Substitutions in a nanobody against a bacterial BPSL0067 family protein

Target, a bacterial BPSL0067 family protein or one domain of it: MPGPYVISDLSLLTTLPGKDAVVPASDQGYGVQCVGLVKYYSSCGATAVWKEGDLVGESPGLARGTAIATFDDTGKYRSAASGNHACFFISFMPSNTGITVLEQHVWPDPNKIQTRNIIYRGGRGDPSNDANAYSVIL

Starting nanobody: QVQLVQSGGGLVQAGGSLRLSCAASVRLSSFVLVGWYRQAPGKQRELVADIAIDGDTDYADSGKGRFTISRDNAKNTVYLQMNRLKPEDTAVYYCHALLPGFRGPEAWGQGTQVTVSS

Co-folded model of the target and the binder:
């Protein structure tokens, strides 16, 4: 089914932080990956079929629990490229400084599910650390 | 309107040190990023170092281990300490700040010449 995709149960946004990272059946043999969280807890399917949707920063009404990712210049998610990340959107940060997300496979605790605040960096640095770089997964 | 006023810089011999200062007209907590870029003659402007509102720092490889960015929130001032300077560090150094928002405004300082002689 085409996107957008939403976390299967909104309560997971508050109950999953601190739990062990998940590996969906489709990722057998690859171990924990950031995309595994959104694939396990939503219907977004394989990264090869993902399409870039609206920019998160231009979507002030974005629903809690929406699956989002960084995409390359062609609108594709490239697992081998640096700067790739996928997560669930939770909320916009106060004072319009960025977004809060639910994620996994991020240092210092890559085997845990956690929340992170990602600020708008205006295209500077690694896209995974820049709220400007995130779009809805369709 | 945000203003960034730079001081420091000048002529120094190779191996020497300089500290650049950048005083902001607003509290530093108003910026999501603040730091320095530099531009040598005939080259593109490049990042030197920045510090994010959450304290995260980023350094270009060319100055890593020699340069340290820091801030003094009480003085609304950001510093770049440059040690073990090389002739290749010769450039105009610009303070830069990014304000909040998806399309946050930017502010630039006036530029400070740093010249490293052999």
């Amino acid at each position: 089914m085409p996107g957008p995709y939403v976390i299967s149960d909104l309560s997971l946004l508050t109950t999953l932080p601190g739990k062990d990272a998940v590996v969906p059946a489709s990722d057998q043999g690859y171990g924990v990956q950031c995309v595994g969280l959104v694939k396990y807890y939503s219907s977004c399917g394989a990264t090869a079929v993902w399409k870039e949707g609206d920019l998160v920063g231009e979507s002030p009404g974005l629903a809690r629990g929406t699956a989002i990712a960084t995409f390359d210049d062609t609108g594709k998610y490239r697992s081998a490229a640096s700067g790739n990340h996928a997560c669930f959107f939770i909320s916009f940060m106060p004072s319009n400084t960025g977004i809060t997300v639910l994620e996994q496979h991020v240092w210092p605790d890559p085997n845990k599910i956690q929340t992170r605040n990602i600020i708008y960096r205006g295209g500077r640095g690694d896209p995974s650390n820049d709220a400007n770089a995130y779009s809805v997964i369709l | 309107q945000v203003q960034l006023v730079q001081s420091g810089g000048g002529l120094v011999q190779a191996g020497g040190s300089l500290r650049l200062s950048c005083a902001a007209s607003v509290r530093l907590s108003s910026f999501v990023l603040v730091g320095w870029y530099r531009q040598a003659p005939g080259k593109q402007r490049e990042l030197v170092a920045d510090i994010a509102i959450d304290g995260d720092t980023d350094y270009a490889d060319s100055g890593k281990g020699r340069f340290t960015i820091s801030r003094d929130n009480a003085k609304n001032t950001v510093y770049l300490q440059m040690n073990r300077l090389k002739p290749e560090d010769t450039a105009v150094y610009y303070c830069h700040a990014l304000l909040p928002g998806f399309r946050g405004p930017e502010a630039w300082g006036q530029g400070t010449q740093v010249t490293v002689s052999s």

The site consisted mostly of target loops, bearing Leu55, Gly57, Glu58, Ser95 to Thr97, Tyr120 to Gly122 and Arg124, along with Ile119 in a strand and Asn132 in a helix. Numbering runs sequentially along each chain rather than by an antibody scheme. All structures and outcomes here were computed, and no affinity was measured. Each candidate was made from, and compared with, the best design so far.

The first candidate was Phe102Ser in CDR3. The phenylalanine packed against the target's Leu55, Gly57, Glu58, Tyr120 and Asn132, and its backbone hydrogen-bonded to Asn132. Predicted binding was far weaker, and no reliable pose emerged. A small polar side chain probably could not cover the surface that the ring had covered.

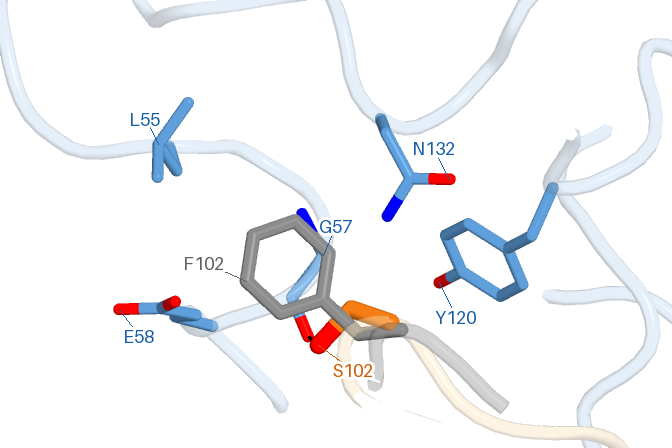
Phe102Ser beside target Leu55, Gly57, Glu58, Tyr120 and Asn132, with the old side chain gray, the new one orange and target residues blue. In every panel, a dashed line is a polar contact in that particular model; the text goes by what most predictions agree on, which may be fewer bonds.

Val32Gly/Leu33Ile altered CDR1, where the valine lay against target Thr97 and the leucine against Arg121. Computed binding went down. Gly32 only grazed Ile119, while Ile33 packed on Ile119 and Arg121. Elsewhere, the binder's Tyr37 gained packing on Arg124, and its Asp50 a salt bridge to Arg121. Losing the Thr97 contact may have outweighed these gains, though neither substitution was tried alone.

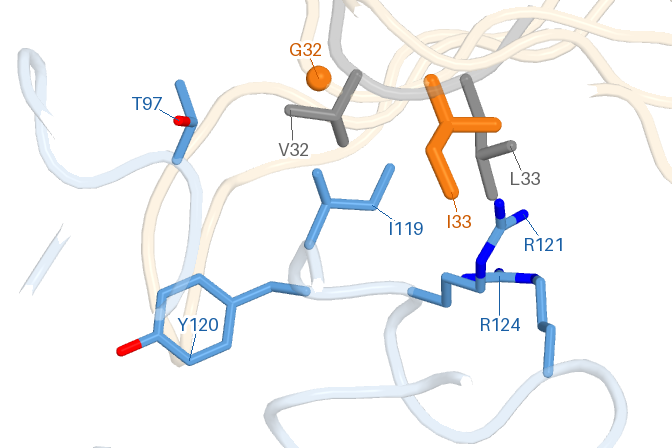
Val32Gly/Leu33Ile with target Thr97, Ile119, Tyr120, Arg121 and Arg124.

Val34Met changed a CDR1 residue with no persistent target contact. It was predicted to be neutral and was not kept. Methionine made no lasting contact either, which probably explains the indifference, although the binder's Leu33 lost its packing on Arg121.

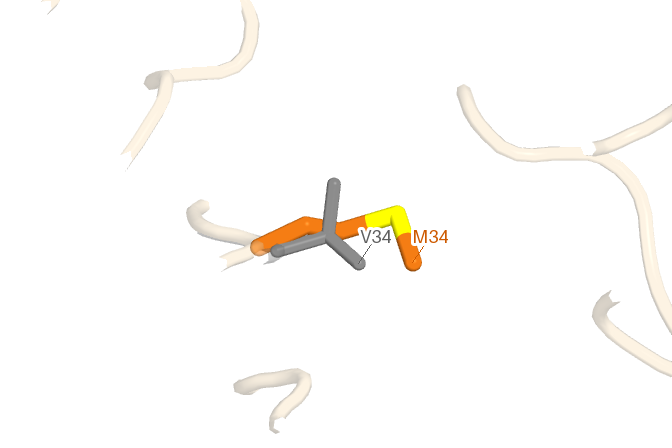
Val34Met, with no target residue near enough to draw.

His96Arg/Gly101Ser replaced two CDR3 residues. The histidine hydrogen-bonded to target Arg124, and the glycine made a backbone-to-backbone hydrogen bond with target Asn96. The pair was computed to be highly unfavorable and gave no trustworthy pose. Arginine might repel Arg124, and serine might restrict the loop's backbone, but their effects could not be separated.

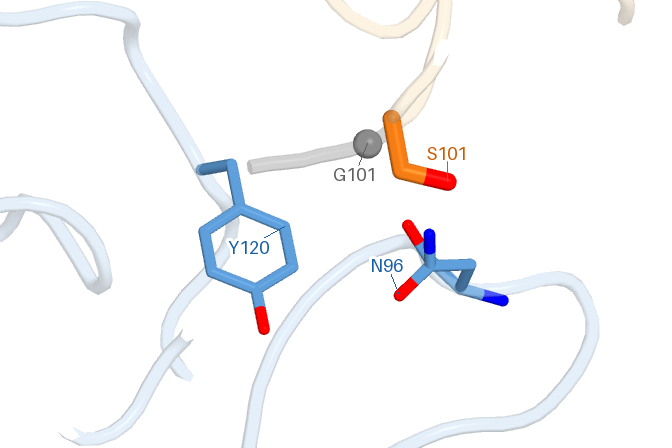
Gly101Ser laid onto the earlier design's pose, near target Asn96 and Tyr120.

In CDR2, Ile53Arg replaced a residue that just brushed target Ile119. Predicted binding was about the same, so isoleucine stayed. The arginine only skimmed Ser95 and Thr97, suggesting a peripheral position. New contacts from the binder's Val32 to Ile119, Tyr37 to Arg124 and Asp50 to Arg121 brought no net gain.

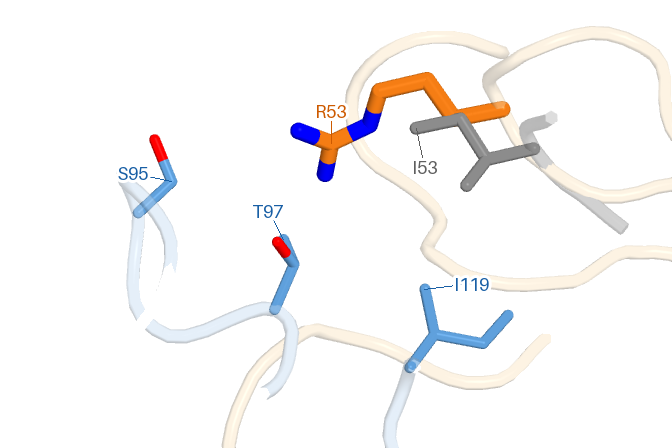
Ile53Arg with target Ser95, Thr97 and Ile119.

Pro100Tyr exchanged the CDR3 proline that rested on target Thr97. Computed binding fell sharply, and the complex could not be modelled with confidence. Proline restrains the backbone, so it may have held the neighboring Gly101 and Phe102 in place.

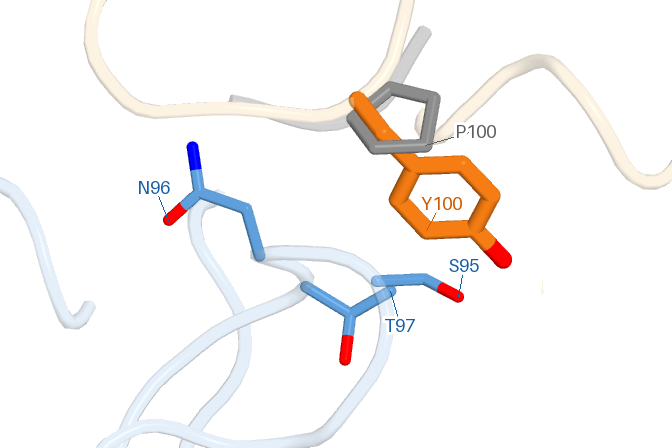
Pro100Tyr with target Ser95, Asn96 and Thr97.

Val32Leu/Phe102Asn changed both the valine against Thr97 and the ring lying among Leu55, Gly57, Glu58, Tyr120 and Asn132. This candidate was predicted to be strongly deleterious, with no dependable pose. Loss of the ring was a plausible cause, given the serine result, but the leucine's share remained unknown.

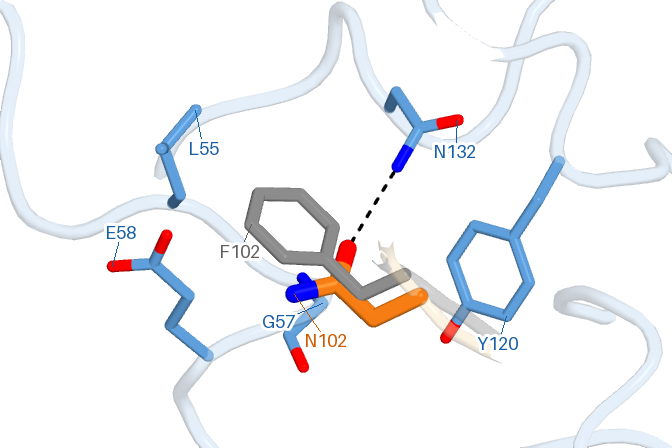
Phe102Asn with target Leu55, Gly57, Glu58, Tyr120 and Asn132.

Arg103Gln removed the charge from a CDR3 residue that formed a salt bridge with target Glu58. Predicted binding was weaker, and the pose was uncertain. Glutamine, shorter and neutral, may have been unable to keep hold of the glutamate.

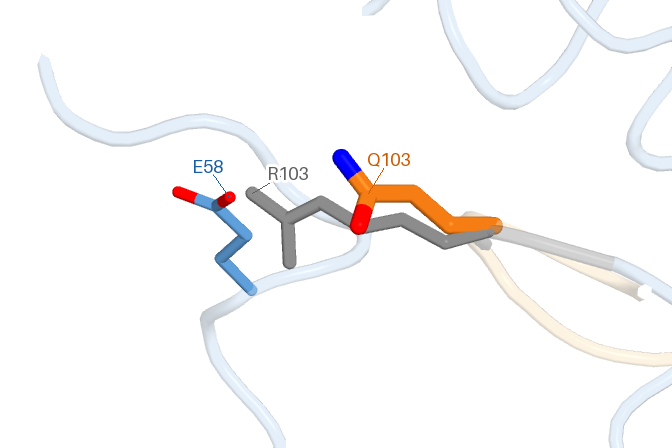
Arg103Gln with target Glu58.

Leu98Arg replaced a CDR3 leucine that packed on target Arg121. Computed binding went up, making this the best design so far. Arg98 packed on Arg121 and Gly122 and hydrogen-bonded to the backbone of Tyr120, while the binder's Asp50 took over from Asp56 as the salt-bridge partner of Arg121. The long side chain apparently preserved the packing while adding a polar contact, despite the nearby positive charge.

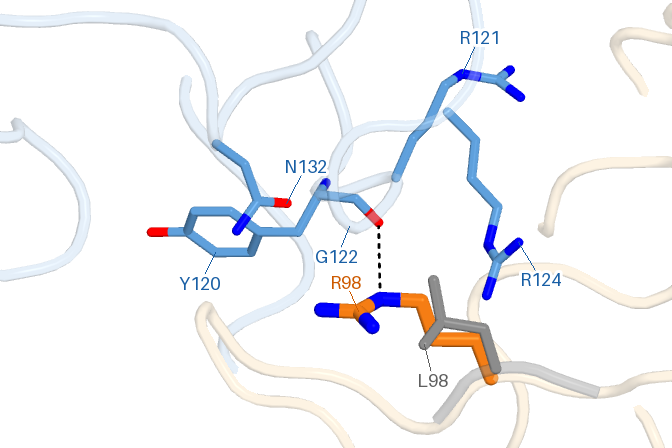
Leu98Arg with target Tyr120, Arg121, Gly122, Arg124 and Asn132.

With Arg98 carried forward, Pro100Gln again replaced the proline on Thr97. The substitution was computed to be very unfavorable. Glutamine made only glancing contact with Ser95, Asn96 and Thr97. The binder's Arg98 lost its bond to Tyr120 and its packing on Arg121, and the salt bridge reverted from Asp50 to Asp56. These wider changes fitted the idea that proline shaped the loop.

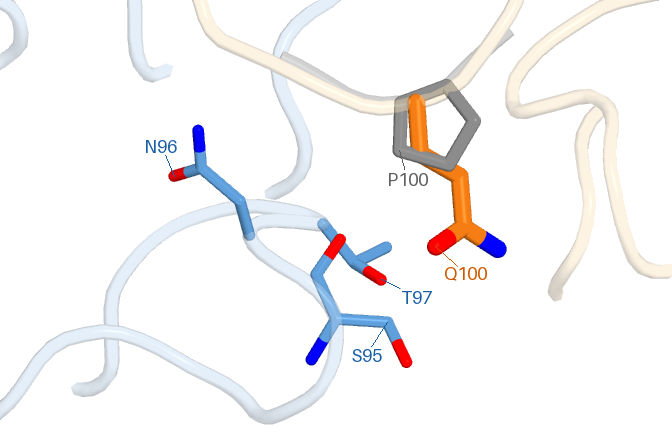
Pro100Gln with target Ser95, Asn96 and Thr97.

Arg103Gly deleted the side chain paired with target Glu58. Computed binding went down. Glycine had no stable target contact, so the lost interaction with Glu58 was the likely cost.

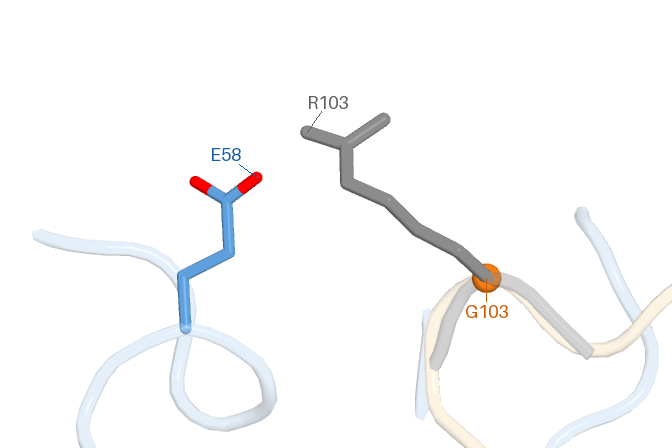
Arg103Gly with target Glu58.

Phe102Leu put an aliphatic side chain in place of the ring that spanned target residues from Leu55 to Asn132. Predicted binding was much weaker. Leucine retained the backbone bond to Asn132 and packed on Gly57, Glu58, Tyr120 and Asn132, but no longer reached Leu55. Hydrophobicity alone seemed insufficient, and the ring's size and flatness probably mattered.

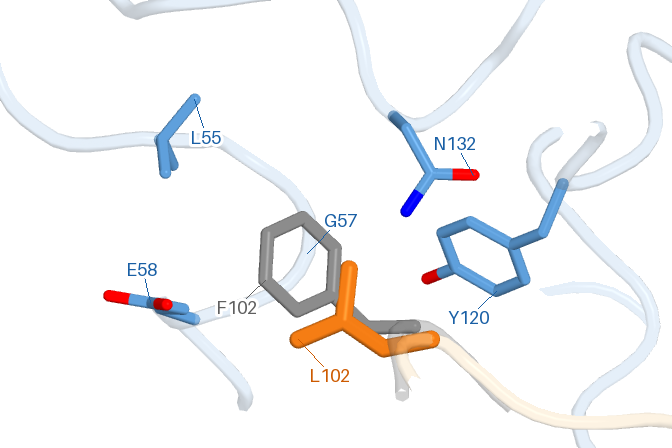
Phe102Leu with target Leu55, Gly57, Glu58, Tyr120 and Asn132.

Val32Asn introduced an amide where the valine now packed on target Thr97 and Ile119. It was predicted to be beneficial and joined Arg98 in the best design so far. Asn32 still packed on Thr97 and hydrogen-bonded to the backbones of Thr97 and Tyr120. The binder's Arg98 gave up its own bond to Tyr120, and Asp56 replaced Asp50 opposite Arg121. The gain likely came from the amide satisfying backbone groups to which valine's side chain could not bond.

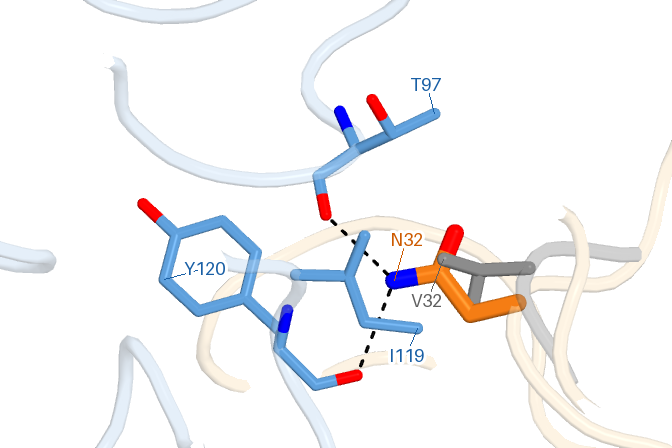
Val32Asn with target Thr97, Ile119 and Tyr120.

Arg103Tyr offered an aromatic residue in place of the salt bridge to Glu58. Computed binding was essentially unchanged, and arginine was retained. Tyrosine both hydrogen-bonded to Glu58 and packed against it. Unlike glutamine or glycine, it apparently had enough reach and surface to make up for the missing charge.

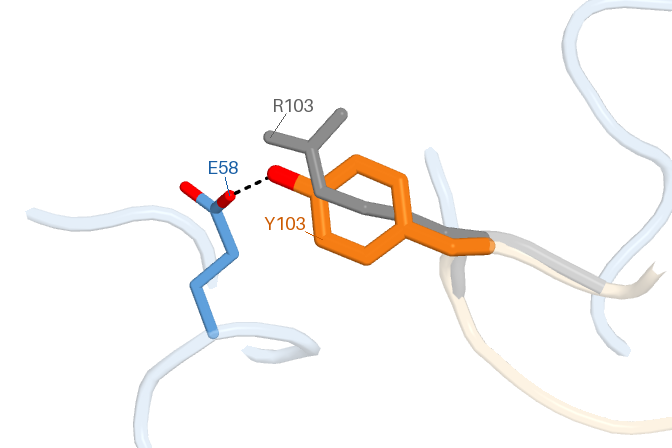
Arg103Tyr with target Glu58.

Ile53Val/Gly101Phe shortened the isoleucine, by then packed on target Ile119, and enlarged the glycine bonded to Asn96. Together they were computed to be unfavorable. Val53 made no consistent contact, whereas Phe101 kept the backbone bond and added packing on Asn96. Either the lost Ile119 contact or strain in CDR3 could have been responsible.

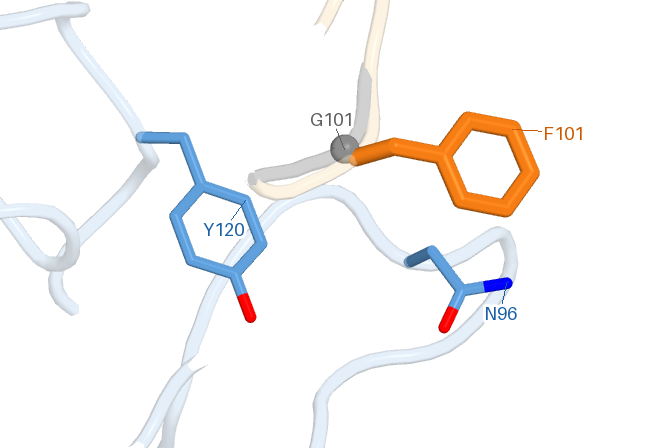
Gly101Phe with target Asn96 and Tyr120.

Asn32Ile put a hydrophobic residue where the amide bonded to the backbones of Thr97 and Tyr120. Predicted binding was weaker. Isoleucine packed against both target residues without those hydrogen bonds, supporting the inference that polar contacts were worth more here than packing alone.

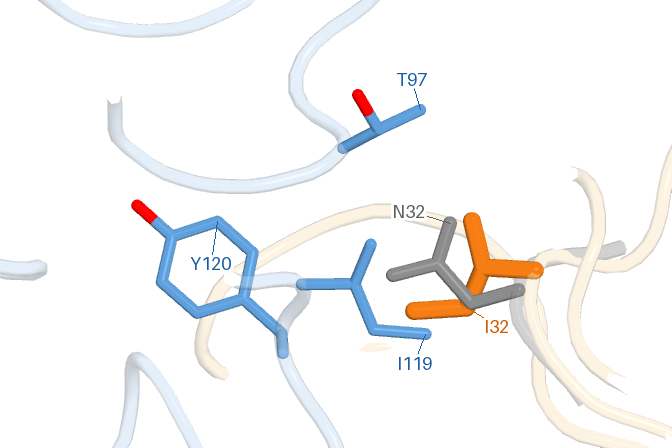
Asn32Ile with target Thr97, Ile119 and Tyr120.

Ser30Arg/Arg98Leu changed a CDR1 serine with no regular target contact and restored leucine where arginine packed on Arg121 and Gly122. Computed binding rose, and the candidate became the best design so far. Arg30 made no steady contact, Leu98 packed on Arg121, and the binder's His96 regained its hydrogen bond to Arg124. With Asn32 bonding to Tyr120, Arg98 may have become dispensable. The contacts showed no role for Arg30, however, and neither substitution could be credited alone.

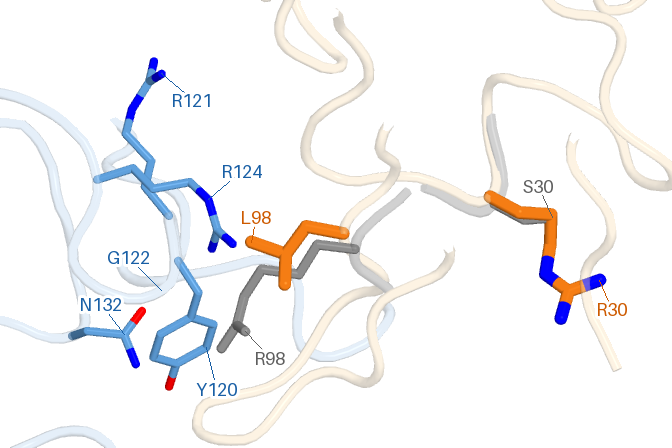
Ser30Arg/Arg98Leu with target Tyr120, Arg121, Gly122, Arg124 and Asn132.

Leu33Gln/Leu98Glu made polar the two leucines that packed on target Arg121. The combination was predicted to be severely deleterious, leaving no credible pose. Although glutamate could in principle pair with arginine, the two substitutions together probably removed useful packing along that side chain.

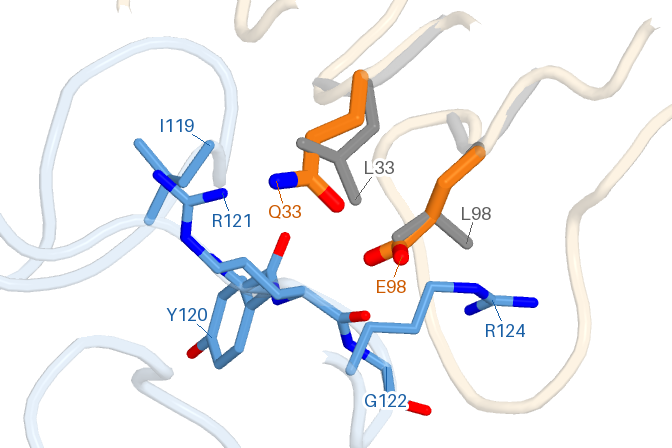
Leu33Gln/Leu98Glu laid onto the earlier design's pose, with target Ile119 to Gly122 and Arg124.

The best design overall carried Ser30Arg/Val32Asn, with position 98 back at leucine. Its modelled interface was confident, and its predicted binding was far stronger than that of the starting nanobody.

Final nanobody: QVQLVQSGGGLVQAGGSLRLSCAASVRLSRFNLVGWYRQAPGKQRELVADIAIDGDTDYADSGKGRFTISRDNAKNTVYLQMNRLKPEDTAVYYCHALLPGFRGPEAWGQGTQVTVSS

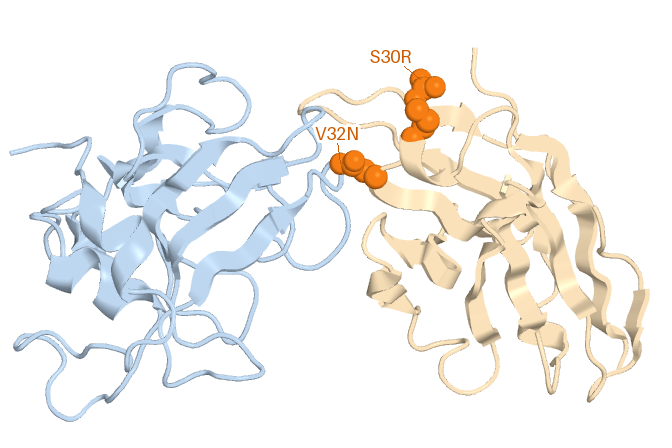
The whole final complex, with the target pale blue, the binder pale orange and the side chains that differ from the start as orange spheres.

Against this target, the predictions favored a CDR3 with proline at 100 on Thr97, glycine at 101 beside Asn96 (though it was never changed alone), and phenylalanine at 102 among Leu55, Gly57, Glu58, Tyr120 and Asn132. Position 103 was best served by a long side chain that engaged Glu58, either arginine or tyrosine. In CDR1, asparagine at 32 was preferred for bonding to the backbones of Thr97 and Tyr120.

The favored design also surrounded the target's arginines, with its Leu33, Leu98 and Asp56 at Arg121 and its Tyr37, His96 and Glu106 at Arg124. Whether leucine or arginine suited position 98 appeared to depend on the rest of the binder. The predictions argued against replacing Pro100, shrinking Phe102, placing glutamine or glycine at 103, trading Asn32 for a hydrophobic residue, or combining glutamine at 33 with glutamate at 98.